Scientist: Which surface does this nanobody cover on Arabidopsis mitochondrial Rho GTPase 3, MIRO3?

The target is: RKVVQCFVFGPKNAGKSALLNQFIGRSYDDDSNNNNGSTDEHYAVNMVKEPGVISDTDKTLVLKEVRIKDDGFMLSKEALAACDVAIFIYDSSDEYSWNRAVDMLAEVATIAKDSGYVFPCLMVAAKTDLDPFPVAIQESTRVTQDIGIDAPIPISSKLGDVSNLFRKILTAAEN

The starting binder is: QLQLVESGGGLVQAGGSLRLSCTASGRTYSMGWFRQGPGKEREFVASISWSGGSTYYADSVKGRFTISRDNAKNTLYLQMNSLKSEDTAVYYCAADRSLYYSQWSDYDYWGKGTRVTVSS

Here is the predicted structure of the unmutated complex.
């Protein structure tokens, strides 16, 4: 039985906390009256069934929100040692959010390369119920092709979309 | 082949200011400034992310130097204030055309440098 550690990156207001809440079955907090007791570290743990598995073998998925300052990114290579999969969430309606997520991806990939860590990276386009920013598809296609990763995985505030994301995270971790 | 051309170096009195520019011949992701003083190894000065949202500075220049970029012009800047004799060096512009972040990795492309001399 395996525990999968997924690090969750992304700029402020991209939807990181909402994703973690949906993962543990907590109702989405529409008014953002966040009483979840956010500390220096925010994470969620749940069991996820693997697709196509006949047995009752579940995987434990840990989503760990990585906190990042607006004027800088502070991540040690020791912190990345635990990462099995990294995801980078951006607000698909906001070009600034996209550009910041690309910055974070580049920073994490550099730290991983310099440290000898190898783990998959996934882009996650959040708030897909809103109109995408101009050129969103063109930009995301170009960047993901440049770095050799899959196109962004869409999610919205609606149920179902996030379940597909958790399954894709587990699939990426096994490959 | 990406080319980086620095400009703006020169002779300046201690306490003075100078602004360096670096123009890239094409798209870049992360960019930075390095410098090499007489008889010394090249050292990191400052770096900036693609969006300009993340900046990093060596402790020796923090609070005095400001890095910025204008992606429409493919140009990187270094505003140097309160210059000291210790800032005398050849300043190099560096860039990475991949998405790898420059703070912890070698840059792929380098300019030829621009000389800054700070007189007392």
């Amino acid at each position: 039985r395996k525990v999968v550690q997924c690090f969750v990156f992304g700029p402020k207001n991209a939807g990181k906390s909402a994703l973690l809440n949906q993962f543990i079955g907590r109702s989405y907090d529409d008014d953002s009256n966040n009483n979840n007791g956010s500390t220096d570290e925010h994470y969620a743990v749940n069991m996820v069934k693997e697709p196509g598995v006949i047995s009752d073998t579940d995987k434990t998925l840990v989503l760990k929100e990585v906190r990042i300052k607006d004027d800088g990114f502070m991540l040690s290579k020791e912190a990345l040692a635990a990462c099995d999969v990294a995801i980078f969430i951006y607000d698909s309606s906001d070009e600034y959010s996209w550009n910041r997520a690309v910055d974070m991806l580049a920073e994490v990939a550099t730290i991983a390369k310099d440290s000898g860590y190898v783990f998959p990276c996934l882009m996650v386009a959040a708030k897909t119920d809103l109109d995408p920013f101009p050129v969103a598809i063109q930009e995301s296609t170009r960047v993901t092709q440049d770095i050799g990763i899959d196109a962004p995985i869409p999610i919205s505030s609606k149920l179902g979309d996030v379940s597909n994301l958790f399954r894709k995270i587990l699939t990426a971790a096994e490959n | 082949q990406l080319q980086l051309v620095e400009s703006g170096g020169g002779l300046v009195q201690a306490g003075g200011s100078l602004r360096l520019s670096c123009t890239a011949s094409g798209r870049t992701y992360s960019m930075g400034w390095f410098r090499q003083g007489p008889g010394k190894e090249r050292e990191f000065v400052a770096s900036i992310s693609w969006s300009g949202g993340s900046t990093y500075y060596a402790d020796s220049v923090k609070g005095r130097f400001t890095i910025s970029r204008d992606n429409a012009k493919n140009t990187l800047y270094l505003q140097m204030n309160s210059l000291k004799s210790e800032d005398t060096a050849v300043y190099y512009c560096a860039a990475d055309r991949s998405l790898y972040y420059s703070q912890w990795s070698d840059y792929d492309y380098w300019g030829k440098g621009t000389r800054v001399t700070v007189s007392s």

Colleague: A mostly helical patch that mixes hydrophobic and charged side chains. Every structure and outcome here is computed, with no lab measurement behind it. Numbering is sequential along each chain and follows no antibody scheme. We compare each mutant with the best design so far, the reference.

Scientist: Would S54R/W104L hurt how this binder sticks to the target?

Colleague: No, it's predicted to do just as poorly as the start. It adds a positive charge and removes a large ring, but neither design settles into a reliable position on the target.

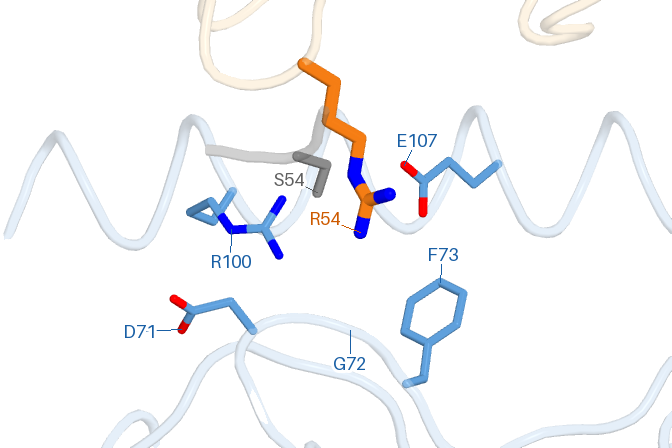
S54R with target D71, F73, R100 and E107; close-ups show the old side chain in gray, the new in orange and target residues in blue. Here and below, any dashes link polar atoms that lie close in one sampled model; the text goes by what most predictions agree on, which may be fewer bonds.

Scientist: I'm worried L99M might wreck binding. Should I be?

Colleague: No, predicted binding stays equally poor. Methionine is a more flexible hydrophobic side chain, and the binder's placement remains uncertain.

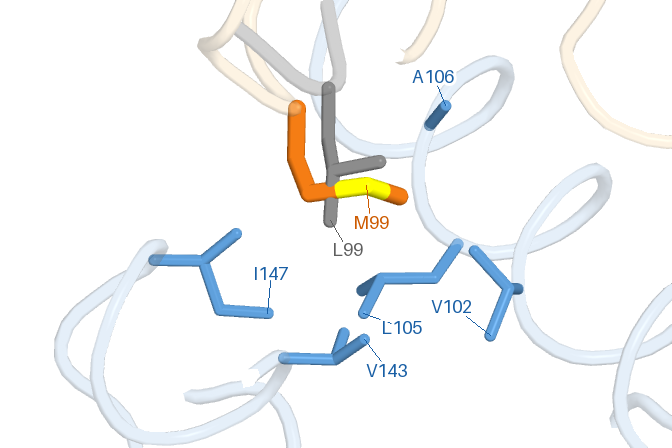
L99M with target V102, L105, A106, V143 and I147.

Scientist: Is S98P something I'd regret ordering, binding-wise?

Colleague: Not especially; the prediction is as poor as before. Proline restricts the backbone, but no dependable binding mode emerges, so the start remains the reference.

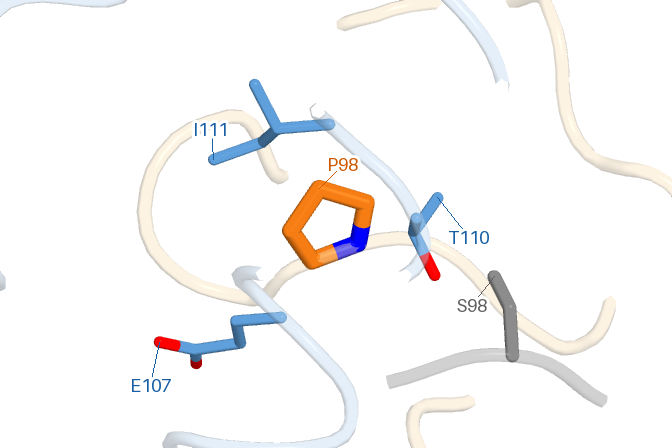
S98P, with the old binder laid onto the new pose, beside target E107, T110 and I111.

Scientist: Would S98T hurt binding?

Colleague: No, it's predicted to help, and it becomes the reference. Threonine keeps the hydroxyl and adds a methyl branch. Both placements are too uncertain for contacts to explain the gain.

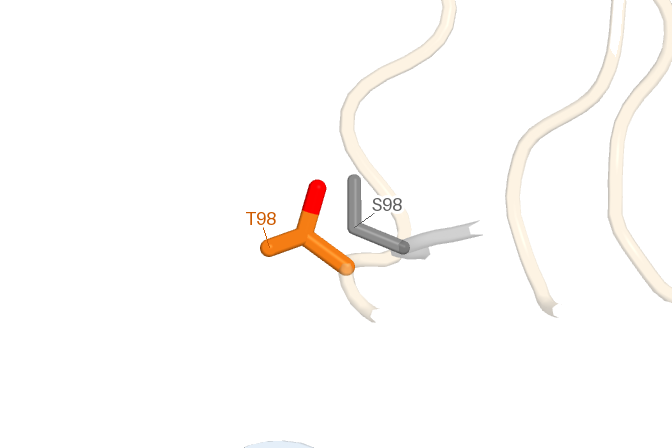
S98T, with no target residue close enough to draw.

Scientist: Should I worry about S30A/T98S?

Colleague: Yes, binding is predicted to worsen. Position 30 loses a hydroxyl and 98 returns to serine. Undoing the threonine may be the cost, but the edits come together and there are no trustworthy contacts to consult.

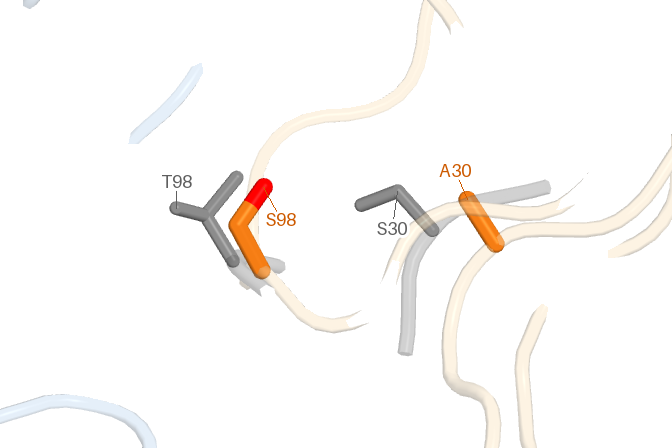
S30A and T98S, with no target residue close enough to draw.

Scientist: Would I regret ordering R27Y/Y29R/S49Y/W50I/L99S?

Colleague: Probably; predicted binding gets worse. This rearranges charge and bulk across all three binding loops. Neither design docks convincingly, so I can't single out an edit.

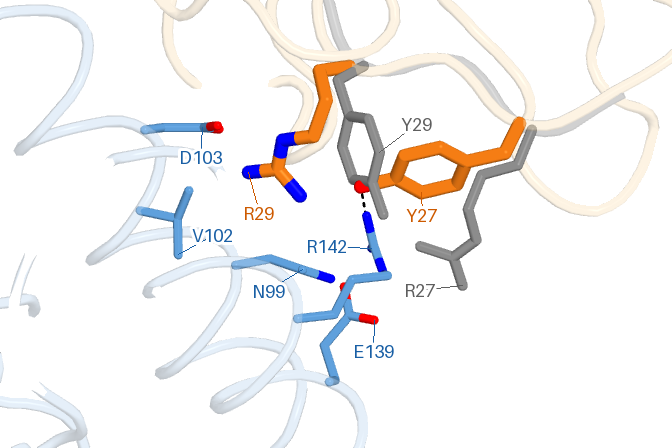
R27Y and Y29R, with the old binder laid onto the new pose, beside target N99, D103, E139 and R142.

Scientist: Would D96S/T98S weaken the binder's hold?

Colleague: No, the model shows little effect. An acid and a methyl group go, and neither new serine keeps in touch with the target. The S98T design remains the reference.

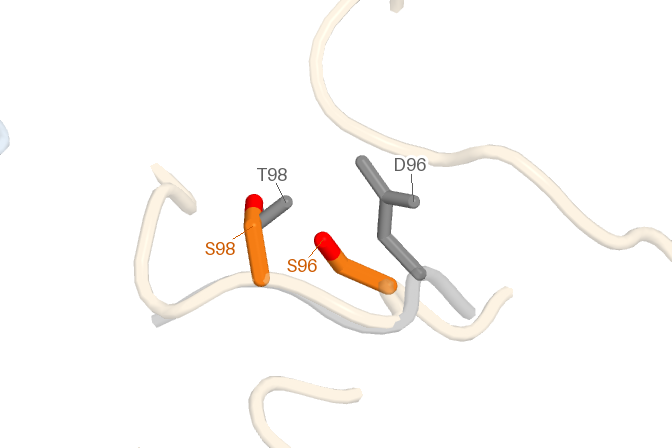
D96S and T98S, with no target residue close enough to draw.

Scientist: I'm worried about S30V/W50Y/D96S/T98S/Y109S. Should I be?

Colleague: No, it's expected to enhance binding, and all five edits carry forward. The binder now has a defined position. Its Y50 rests against target V102, hydrogen-bonds to target E139 and makes a backbone hydrogen bond with target D103. Tyrosine's ring and hydroxyl plausibly suit this partly greasy, partly acidic spot. The other four residues make no lasting contact, but they could shape the loops, so W50Y can't take sole credit.

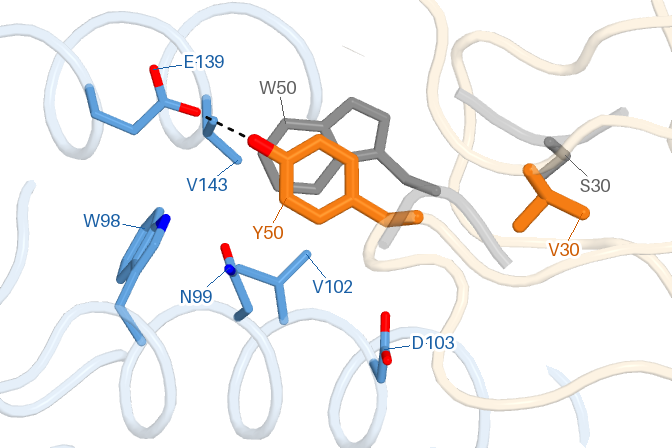
W50Y and S30V with target W98, V102, D103, E139 and V143.

Scientist: Is Y29D/S51R/Y101W an order I'd regret?

Colleague: Probably; predicted binding gets far worse. In the reference, binder Y29 lies against target V143 and D146, hydrogen-bonding to the latter. Binder S51 touches target N99 and hydrogen-bonds to target D103, while binder Y101 leans on target E107 and T110. The mutant loses its reliable placement altogether. Aspartate may be repelled by target D146, and the two larger residues may not fit, though these effects can't be separated.

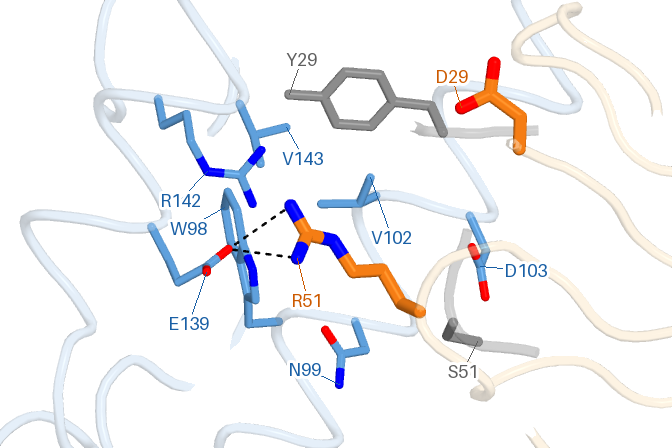
S51R and Y29D with target N99, D103, E139, R142 and V143.

Scientist: Would V30A/W104H/S109Y hurt how it sticks?

Colleague: No, it's predicted to help, giving a new reference. None of these positions holds a stable contact before or after, so the effect is probably indirect. Binder Y50 gains a hydrogen bond to target W98 and packing against target V143. A backbone hydrogen bond with target D103 shifts from binder Y50 to G53, and another, between binder L99 and target T110, disappears.

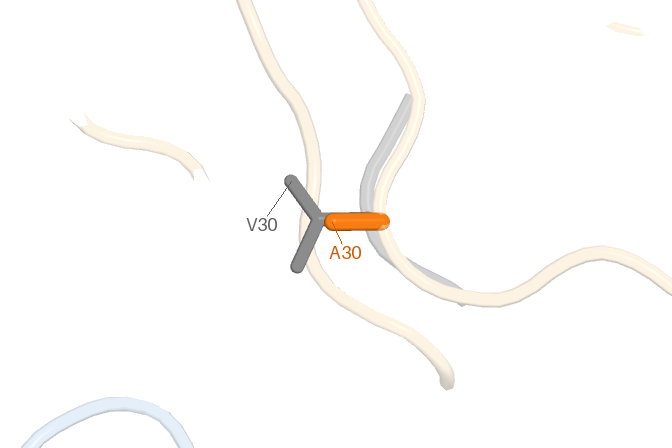
V30A, with no target residue close enough to draw.

Scientist: Might Y50I/Y100W/S102I/D106W wreck binding?

Colleague: Yes, it's predicted to be far worse, with no dependable docking left. Isoleucine's side chain can't replace the hydrogen bonds from binder Y50 to target W98 and E139, or from binder S102 to target D114. D106W removes a salt bridge with target K113, and Y100W enlarges a ring lying against target A109, T110 and K113. Trading polar partners for bulk is a likely cause, but no edit is isolated.

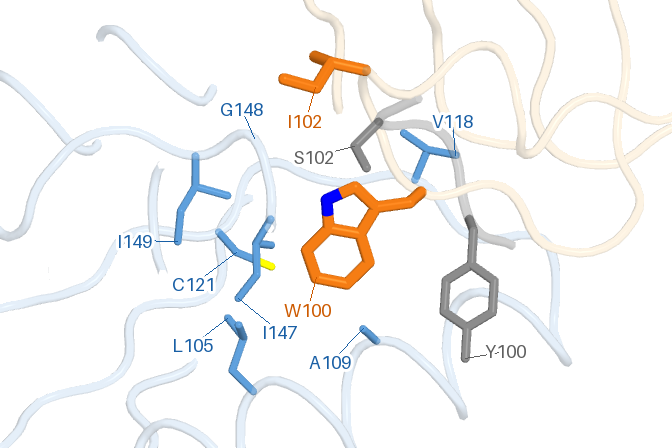
Y100W and S102I, with the old binder laid onto the new pose, beside target L105, A109, V118 and I147.

Scientist: Would I regret ordering S47R/S51H/R97Q/H104P/Y109S?

Colleague: No, predicted binding improves, and this becomes the reference. Binder H51 gives up serine's side-chain hydrogen bond to target D103, but packs against that residue, keeps the backbone bond and adds a hydrogen bond to target N99. Binder R47 and Q97 only graze the target, while P104 and S109 have no consistent contact.

Elsewhere, binder Y29 reaches target I147, and binder Y50 and G52 gain backbone bonds with target D103, although Y50 lets go of target W98, E139 and V143. A closer fit around target D103 may explain the gain, which belongs to the five edits together.

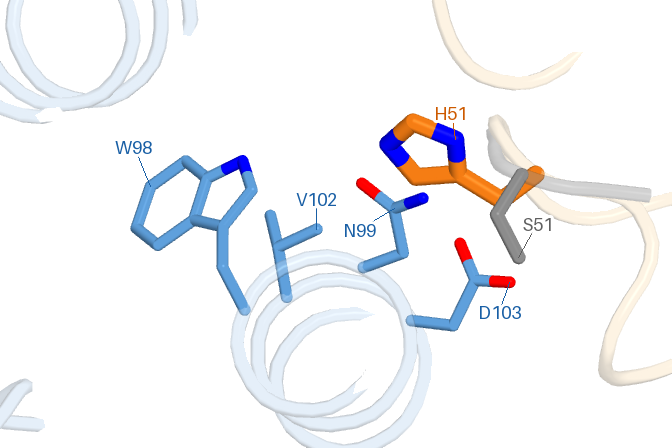
S51H with target W98, N99, V102 and D103.

Scientist: Would Y100T hurt binding?

Colleague: Yes, it's predicted to hurt. Binder Y100 sits against target A109 and K113. Threonine touches both, plus target T110. Meanwhile binder L99 gains target I147, and binder H51 loses its packing on target D103. Those contacts don't clearly explain the drop; perhaps a broad ring covers the helix and lysine's long side chain better.

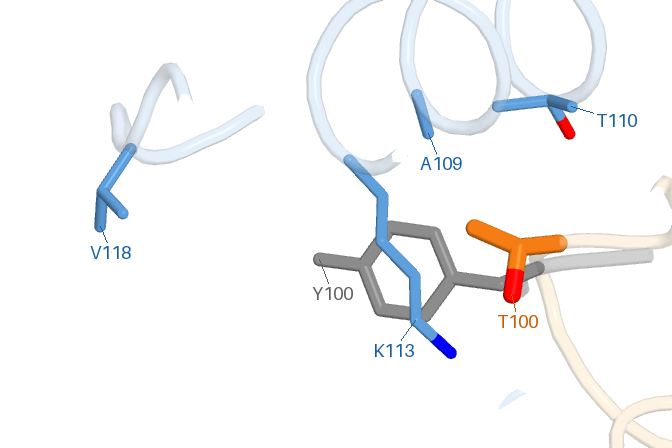
Y100T with target A109, T110, K113 and V118.

Scientist: Should H51S/S98H worry me?

Colleague: Yes, binding is expected to worsen. Binder S51 trades the hydrogen bond with target N99 for one with target D103, and binder H98 loses serine's faint touch on target I147. New hydrogen bonds form to target K69, R100 and E139, but binder G52 and G53 lose their backbone bonds with target D103, and binder Y29 leaves target I147. Histidine at 51 may help seat its loop, though S98H could also be responsible.

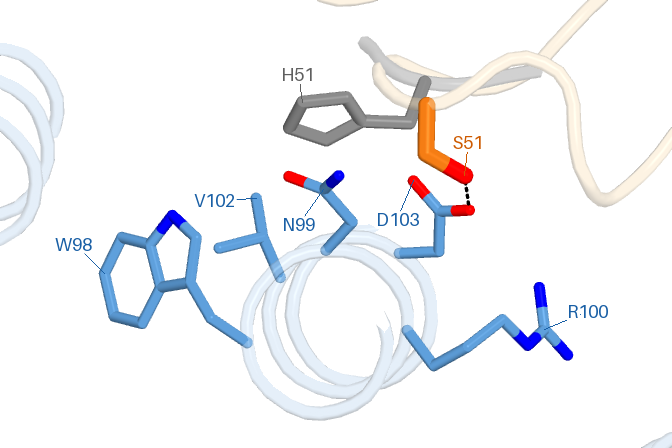
H51S with target W98, N99, R100, V102 and D103.

Scientist: Is Y50F/H51Y/L99F something I'd regret?

Colleague: Probably; modelled binding gets worse. Binder F50 keeps the backbone bond with target D103. Binder Y51 packs more widely and hydrogen-bonds to target W98 and E139 in place of N99. At binder position 99, phenylalanine keeps target L105 and A106 but swaps A109 for I147. Binder Y29, S54 and Y101 each lose an interaction, with target I147, E107 and T110 respectively. The larger rings may gain local contact by displacing their neighbours.

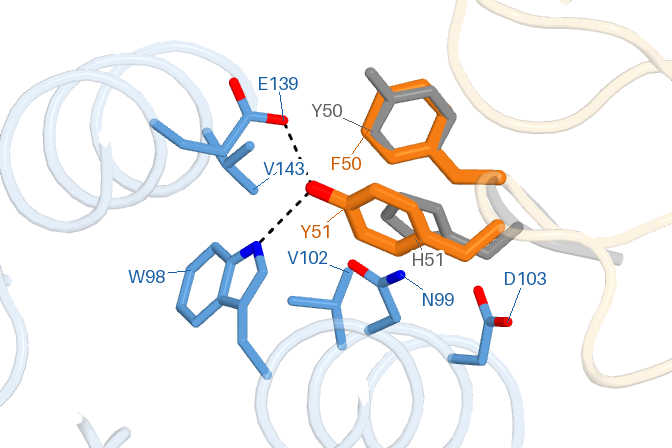
H51Y and Y50F with target W98, N99, V102, D103 and E139.

Scientist: Would Y56N hurt how it sticks?

Colleague: No, the prediction shows no real effect. Neither the ring nor the smaller amide stays in contact with the target, which may explain the tolerance. The reference keeps Y56.

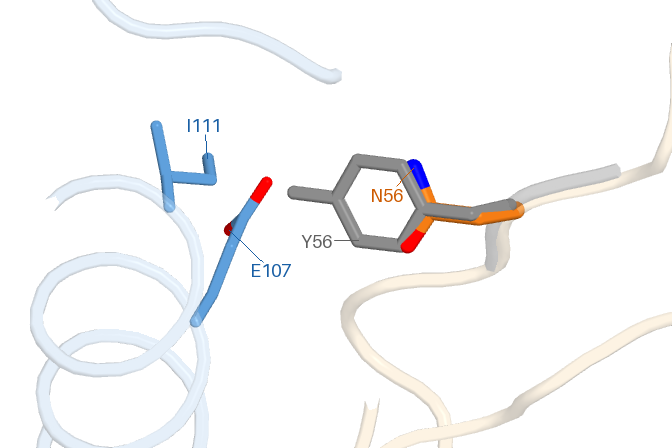
Y56N with target E107 and I111.

Scientist: I'm worried G26E/Y50F might wreck binding. Should I be?

Colleague: No, it seems to leave predicted binding alone, and the reference stands. Binder position 26 has no lasting contact either way. Binder F50 keeps the backbone bond with target D103 and nestles against target V102, A106, V143 and I147. That suggests the hydroxyl is dispensable here, and that the loss with Y50F/H51Y/L99F more likely comes from the other two edits.

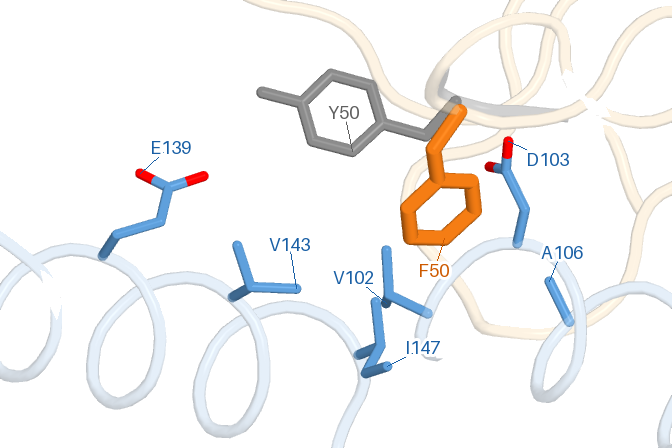
Y50F with target V102, D103, A106, V143 and I147.

Scientist: Which design comes out best overall?

Colleague: The one carrying S30A/S47R/W50Y/S51H/D96S/R97Q/W104P/Y109S relative to the start. It's predicted to bind far better, with a confidently modelled interface.

Its sequence is: QLQLVESGGGLVQAGGSLRLSCTASGRTYAMGWFRQGPGKEREFVARISYHGGSTYYADSVKGRFTISRDNAKNTLYLQMNSLKSEDTAVYYCAASQSLYYSQPSDYDSWGKGTRVTVSS

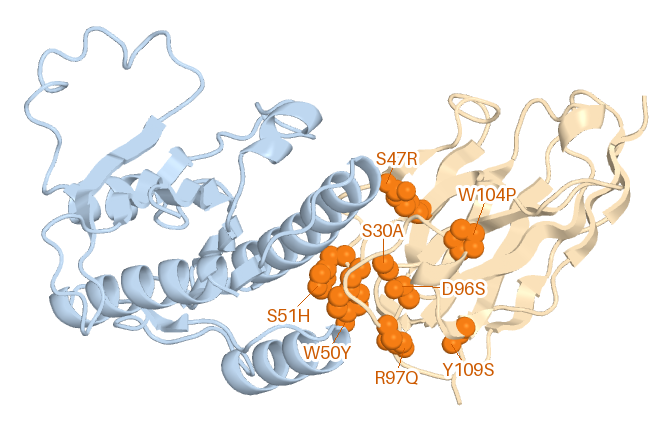
The final complex, with the target pale blue, the binder pale orange and side chains that differ from the start as orange spheres.

Scientist: So what does this target want from a binder?

Colleague: The predictions favor a loop that surrounds target D103 with hydrogen bonds, from binder S49 and through backbone bonds at positions 50 to 53. Tyrosine or phenylalanine suits position 50, and histidine at 51 reaches target N99.

They also favor hydrophobic and aromatic cover for the helices: binder Y29 on target V143, D146 and I147; binder L99 on target L105, A106 and A109; and binder Y101 on target A106, E107 and T110. The most direct evidence is for binder Y100, on target A109 and K113, where a lone swap to threonine lowers predicted binding.

Charged target residues get matching partners. Binder R27 and D106 form salt bridges with target E139 and K113, and binder S54 and S102 hydrogen-bond to target E107 and D114.

The modelled results argue against an acid at binder position 29, larger residues at 51 and 99, and hydrophobic replacements at 102 and 106, though those warnings all come from combined edits. Extra contacts at one position are no guarantee of better predicted binding, so check what the neighbouring loops give up.